# Nanobody design against the copper binding protein CusF

A histidine on one strand of the target, CusF from Alphaproteobacteria, meets four side chains of the starting nanobody. All structures and effects described here come from computation, not from experiment.

Target sequence: MKKILPAILLAIATAGASQPAFAHGATQPKHGGIVSMSGETLFELVNAPTGIQLFVVDDDEPVVATAMTAKLSLDAGGKTQNIMLKPAAGNRFDGPVLKLKPGAKLGVLVIDKTSQAHLGTTFIIK

Starting nanobody: QVQLVESGGGLVQAGGSLRLSCAASGSISSFILTGWYRQAPGKQRELVAAIFNVGVIIYADSVKGRFTLSRDNAKNTVYLQMNSLKPEDTAVYYCNVYRRSDYWGQGTQVTVSS

The predicted pose of the binder on its target:
Amino acid sequence: MKKILPAILLAIATAGASQPAFAHGATQPKHGGIVSMSGETLFELVNAPTGIQLFVVDDDEPVVATAMTAKLSLDAGGKTQNIMLKPAAGNRFDGPVLKLKPGAKLGVLVIDKTSQAHLGTTFIIK
Amino acid sequence: QVQLVESGGGLVQAGGSLRLSCAASGSISSFILTGWYRQAPGKQRELVAAIFNVGVIIYADSVKGRFTLSRDNAKNTVYLQMNSLKPEDTAVYYCNVYRRSDYWGQGTQVTVSS
């Protein structure tokens, strides 16, 4: 009697149990936006009907938006526009309604008011 | 390690012009942000002008229309053309590049006399 097949099937099933180690997908959007990583800083940009929202997580820690300044710079159709984002609840920064066409280039600069440390990334809209 | 070589600072009369240069040891297109900051005595360092790797440029309101940032990717060099200089532009100007952290040049003194 060859019982090797049942034991092999159980060993294969344990390979599925190792998927938690691969769930380091901190790059998945939490707010339905687009995500960009810069070093250990995760940026999520949401183009909501009420306006742009930016969420910032540094080294797996949500930033304190009120401790920061955040600026969005965009080039849409060859014209550069610089927008100061307003700190909102938690790690959110709020901006105006923007018409972001495919190919639009955005720069994000976030500066800690006390330390002057930079957090920054870029987006290219698809 | 990033090496930054700054040049072009000096003494100039009010209304005059200077051009600052910063050559980086690596490809400047690999940095998210490249530009210039300045620090006057007794003040915090402030952004003057910077360019994102995607070509978008940011200026401080105090220099907008007088200063022009440009980039030469082939030479890994960023330039700051400073026109219509005022005594309040007197500061140490620092080249900066950012990718995961900031790298700073040694600074170059700009002094604008009346």

Numbering is sequential along each chain, with no antibody scheme. The histidine is target His118, surrounded by nanobody Tyr37, Tyr98, Asp102 and Trp104. The nanobody's CDR2 lies across the strands bearing target Ser73, Gly107 and Thr122. Each candidate makes substitutions in the best design so far.

Candidate 1. Val54Asp replaces a CDR2 valine that rests against target Lys105 and Thr122. The thing to know about Val54Asp is that it greatly weakens the predicted interaction. No reliable bound arrangement emerges. Partly burying a carboxylate may cost more than the nearby lysine can repay.

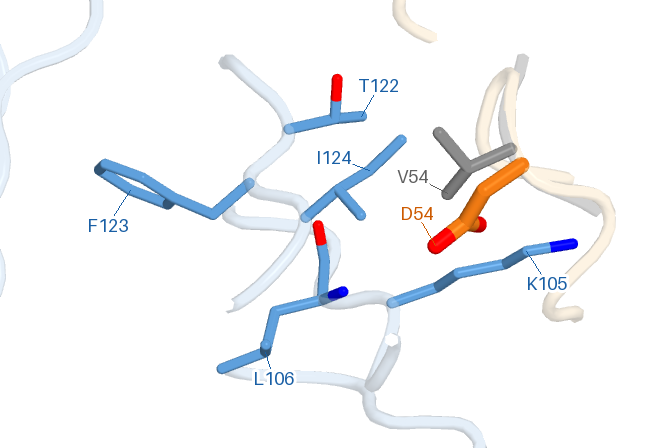
Val54Asp is overlaid on the earlier pose, with the old side chain gray, the new one orange, and target residues including Lys105 and Thr122 blue. Here and below, any dashes link polar atoms that lie close in one sampled model; some don't hold up in repeat predictions, and the text doesn't count them.

Candidate 2. Leu33Glu/Asn53His changes a CDR1 leucine lying on target Leu109 and a CDR2 asparagine grazing target Thr122. The pair seems to diminish predicted affinity sharply. The nanobody cannot be placed with confidence. A charge beside the hydrophobic Leu109 is a plausible cause, though neither substitution is tested alone.

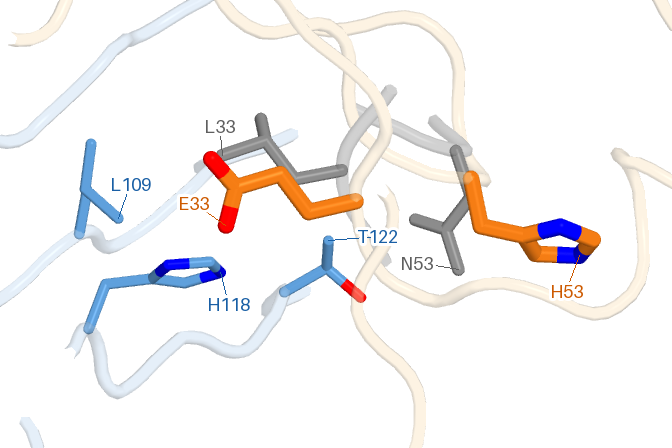
Leu33Glu/Asn53His is shown with target Leu109, His118 and Thr122.

Candidate 3. Ile58Leu reshapes a CDR2 side chain that contacts target Lys71. For this variant, modelled binding improves, and the substitution is kept. Leu58 reaches target Ser73, Asn82 and Leu109 as well as Lys71. Ser73 also gains contact with nanobody Phe52 and a hydrogen bond from the Ile57 backbone. Moving the branch point outward probably lets CDR2 settle closer.

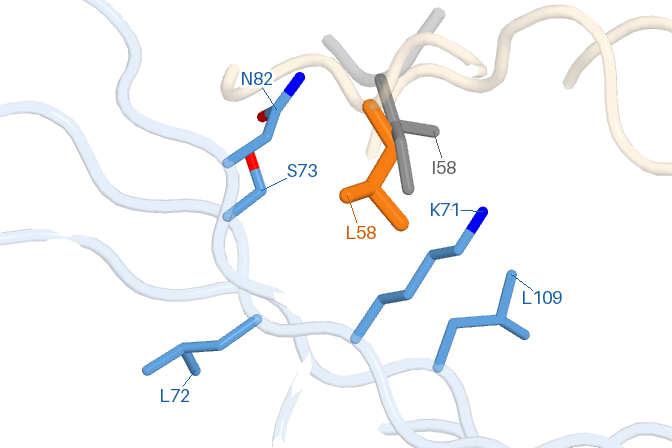
Ile58Leu is shown with target Lys71, Ser73, Asn82 and Leu109.

Candidate 4. Leu33Phe/Phe52Val/Val56His/Tyr98Asn alters all three loops. On the target, Leu33 meets Leu109; Phe52 covers Ser73, Gly107, Val108 and Thr122; Val56 touches Ser73, Leu74 and Lys105; and Tyr98 lies along His118 to Gly120. What this variant does to computed binding, relative to the best design so far, is reduce it severely. No dependable pose results. Losing two interface rings may contribute, but the effects cannot be separated.

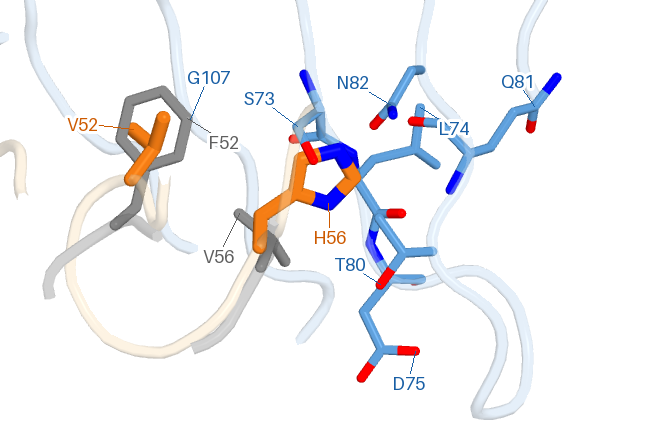
Phe52Val/Val56His is overlaid on the earlier pose near target Ser73, Asp75 and Gly107.

Candidate 5. Phe52Asn/Val56Ser/Tyr59Asp/Tyr98Asn puts polar groups at three of those same contact positions and replaces Tyr59, which brushes target Asn82. Under these substitutions, predicted affinity moves steeply downward. The bound position is uncertain, possibly because so much nonpolar surface disappears at once.

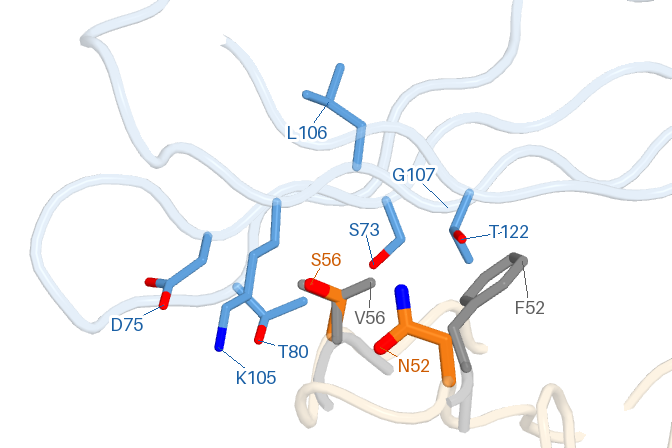
Phe52Asn/Val56Ser is overlaid on the earlier pose near target Ser73, Lys105 and Thr122.

Candidate 6. Ile57Val shortens a CDR2 residue whose backbone hydrogen-bonds to target Ser73. It has essentially no effect on predicted binding and is not kept. Val57 makes the same bond, which presumably does not depend on the missing methyl group.

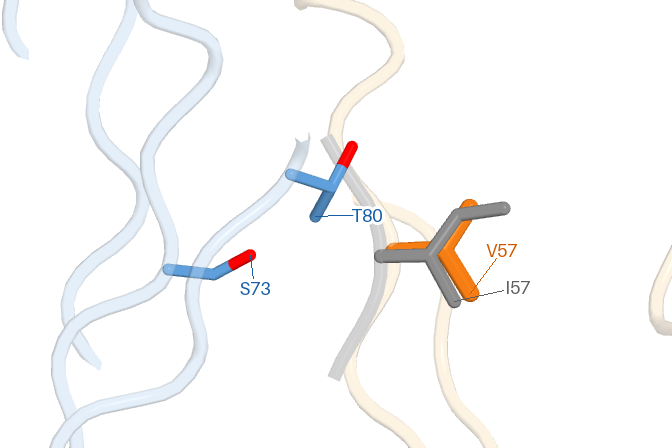
Ile57Val is shown with target Ser73 and Thr80.

Candidate 7. Ile32Pro/Leu33Ile/Phe52Pro/Asn96Tyr changes the CDR1 residues on target Thr121 and Leu109, the ring over target Gly107, and an asparagine just reaching target His118. The thing to know about this set is that it drastically weakens the modelled interaction. No convincing complex forms. The prolines may distort their loops, and the ring is lost again, but no single cause is isolated.

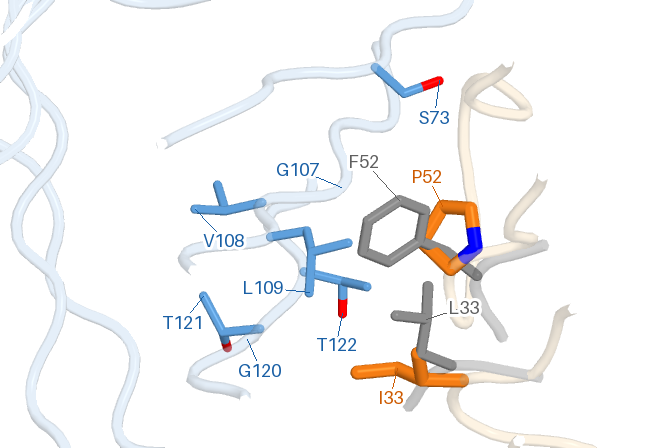
Leu33Ile/Phe52Pro is overlaid on the earlier pose near target Gly107, Leu109 and Thr122.

Candidate 8. Tyr98Leu replaces the CDR3 tyrosine that lies on target His118, Leu119 and Gly120 and hydrogen-bonds to the Gly120 backbone. It seems to enhance predicted affinity and is carried forward. Leu98 touches only His118, so the contacts do not explain the gain. A smaller aliphatic side chain may simply fit more easily.

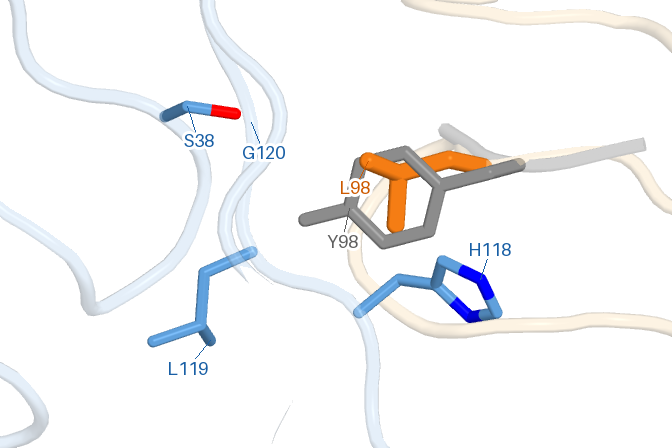
Tyr98Leu is shown with target His118, Leu119 and Gly120.

Candidate 9. Val56Thr/Asp102Ser changes the valine on target Ser73, Leu74 and Lys105 and a CDR3 aspartate hydrogen-bonded to target His118. For this variant, binding is expected to improve, and both substitutions stay. Thr56 hydrogen-bonds to Ser73 and contacts target Asp75 and Lys105, while Ser102 hardly reaches His118. Adding a hydroxyl within valine's shape may help, as may removing the charge.

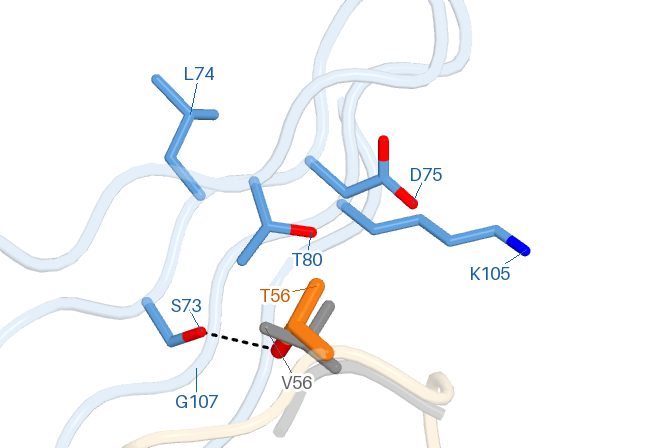
Val56Thr is shown with target Ser73, Asp75 and Lys105.

Candidate 10. Ser101Tyr enlarges a CDR3 residue with no consistent target contact. What this does to predicted binding is essentially nothing, so serine stays. The tyrosine finds no lasting partner either, probably because it lies outside the interface.

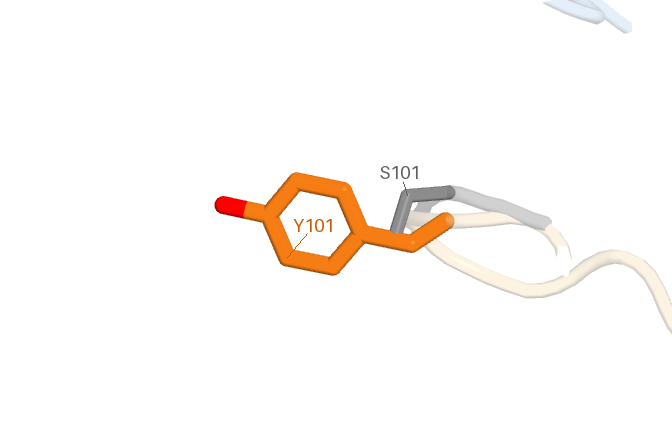
Ser101Tyr is shown with no target residue close enough to draw.

Candidate 11. Leu33Val/Val54Ile/Arg99Gly/Ser102Leu changes the leucine on target Leu109, the valine on target Lys105, Thr122 and Ile124, and two residues skimming target Ser38 and His118, respectively. Under these substitutions, computed affinity moves upward, and all four are kept. Leu102 settles against His118, Ile54 holds Lys105 and Thr122, Val33 only grazes Leu109, and Gly99 makes no stable contact. Nanobody Tyr37 and Leu98 gain target Ile111 and Leu119, respectively. Nanobody Asn96 gains a hydrogen bond to His118, while Asn53 loses one to Thr122. Better enclosure of the histidine may account for part of the gain.

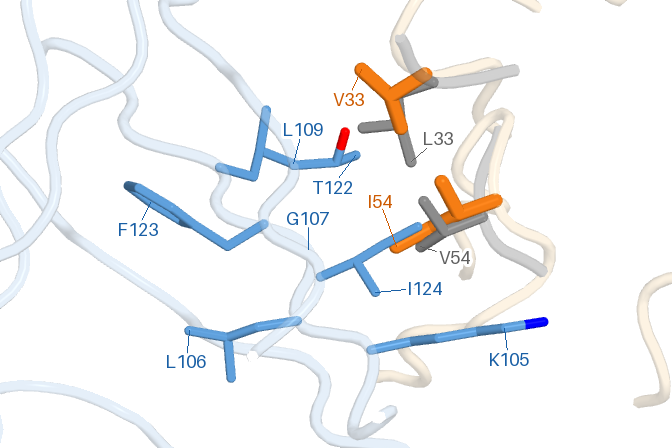
Leu33Val/Val54Ile is shown with target Lys105, Leu109 and Thr122.

Candidate 12. Thr56Arg/Leu58Ser replaces the threonine on target Ser73 and Asp75 and the leucine spanning target Lys71, Ser73, Asn82 and Leu109. The pair greatly weakens predicted binding. No trustworthy pose remains. Arginine may crowd the strand, serine may leave a gap, or both.

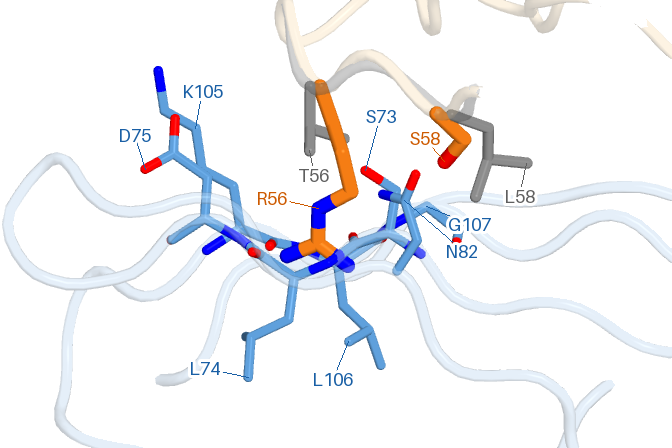
Thr56Arg/Leu58Ser is overlaid on the earlier pose near target Ser73, Asp75 and Asn82.

Candidate 13. Ile54Pro changes the residue resting on target Lys105 and Thr122. The thing to know here is that the computed interaction becomes far weaker. The nanobody's placement is unresolved. Proline is nonpolar, but its restricted backbone and missing amide hydrogen probably disturb the CDR2 turn.

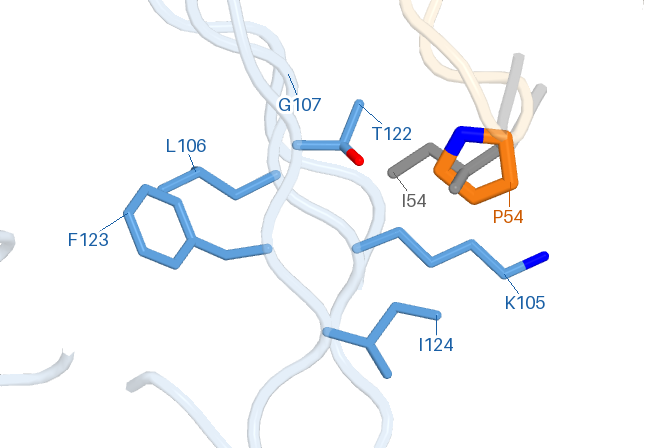
Ile54Pro is overlaid on the earlier pose near target Lys105, Thr122 and Ile124.

Candidate 14. Ile32Ser replaces a CDR1 side chain covering target Gly120 and Thr121. It seems to diminish predicted affinity. Ser32 makes only glancing contact with target Ser38 and Gly120, suggesting that it is too small to cover the surface left open by the glycine.

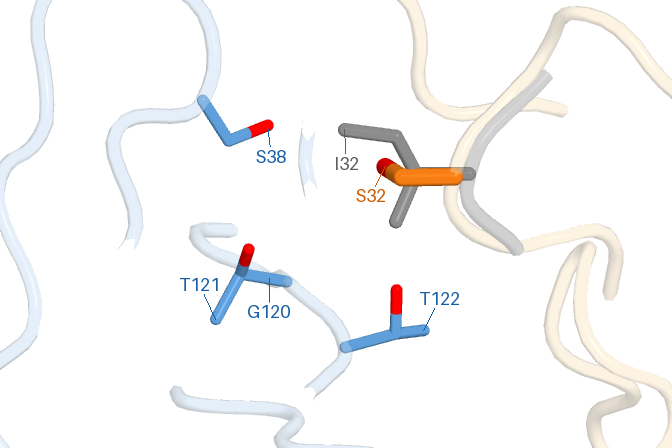
Ile32Ser is shown with target Ser38, Gly120 and Thr121.

Candidate 15. Ile54Val/Thr56Leu/Leu98Phe/Leu102Asp alters CDR2 contacts with target Lys105, Thr122, Ser73 and Asp75, and both leucines on target His118. For this variant, modelled binding deteriorates severely. Leu56 and Phe98 touch more of the target, Val54 keeps the same partners, and Asp102 scarcely meets His118. The nanobody's Ile57 backbone trades hydrogen bonds to target Ser73 and Asn82 for one to Thr80, and its Tyr37 loses target Ile111. Added bulk may push CDR2 out of register.

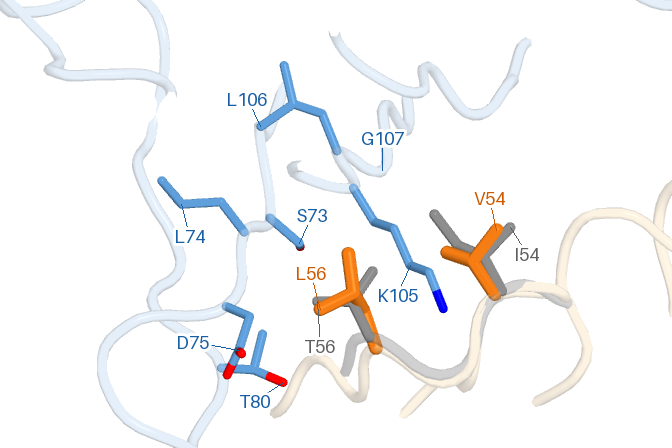
Ile54Val/Thr56Leu is shown with target Ser73, Asp75, Thr80 and Lys105.

Candidate 16. Leu102Asp alone replaces a leucine lying against target His118. What it does to predicted binding, relative to the best design so far, is reduce it. Asp102 still touches His118 and nanobody Ile54 gains target Leu106, but nanobody Tyr37 loses both its contact with target Ile111 and its hydrogen bond to His118. Leucine probably supports that cluster better than a carboxylate does.

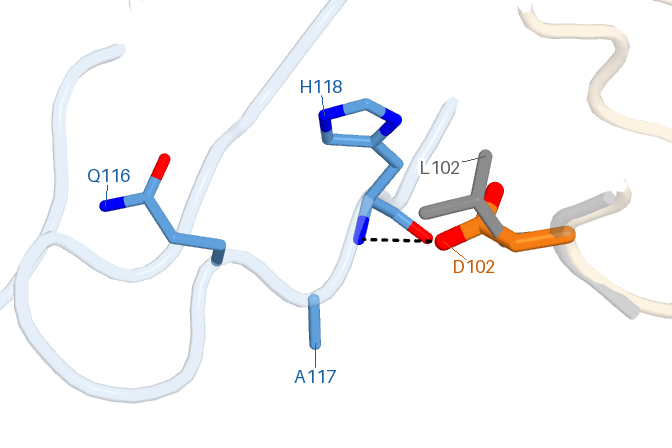
Leu102Asp is shown with target Gln116, Ala117 and His118.

The best design overall is candidate 11, which differs from the start by Leu33Val/Val54Ile/Val56Thr/Ile58Leu/Tyr98Leu/Arg99Gly/Asp102Leu. It is predicted to bind far better than the starting nanobody, through a confidently modelled interface.

Final nanobody: QVQLVESGGGLVQAGGSLRLSCAASGSISSFIVTGWYRQAPGKQRELVAAIFNIGTILYADSVKGRFTLSRDNAKNTVYLQMNSLKPEDTAVYYCNVLGRSLYWGQGTQVTVSS

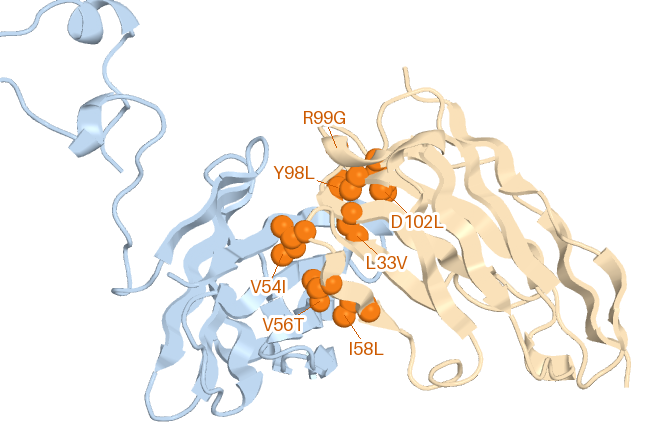
The final complex shows the target in pale blue and the nanobody in pale orange, with side chains that differ from the start as orange spheres.

Against this target, the predictions favor a binder that covers two patches. Around target His118, they favor leucines at nanobody positions 98 and 102, with Tyr37 and Asn96 supplying hydrogen bonds and Ile32 covering target Gly120 and Thr121. In CDR2, they favor valine or isoleucine at 54, a compact residue such as threonine at 56, and leucine at 58. Phe52 appears worth keeping, although it is never changed alone. Nanobody positions 57 and 59 contribute backbone hydrogen bonds at target Ser73 and Asn82.

The predictions disfavor aspartate or proline at nanobody position 54, serine at 32, and aspartate in place of leucine at 102. Bulk at 56 and charge at 33 are also suspect, though only from combined substitutions. Side chains that fit and preserve the backbone hydrogen bonds appear more useful than those that simply touch more of the target.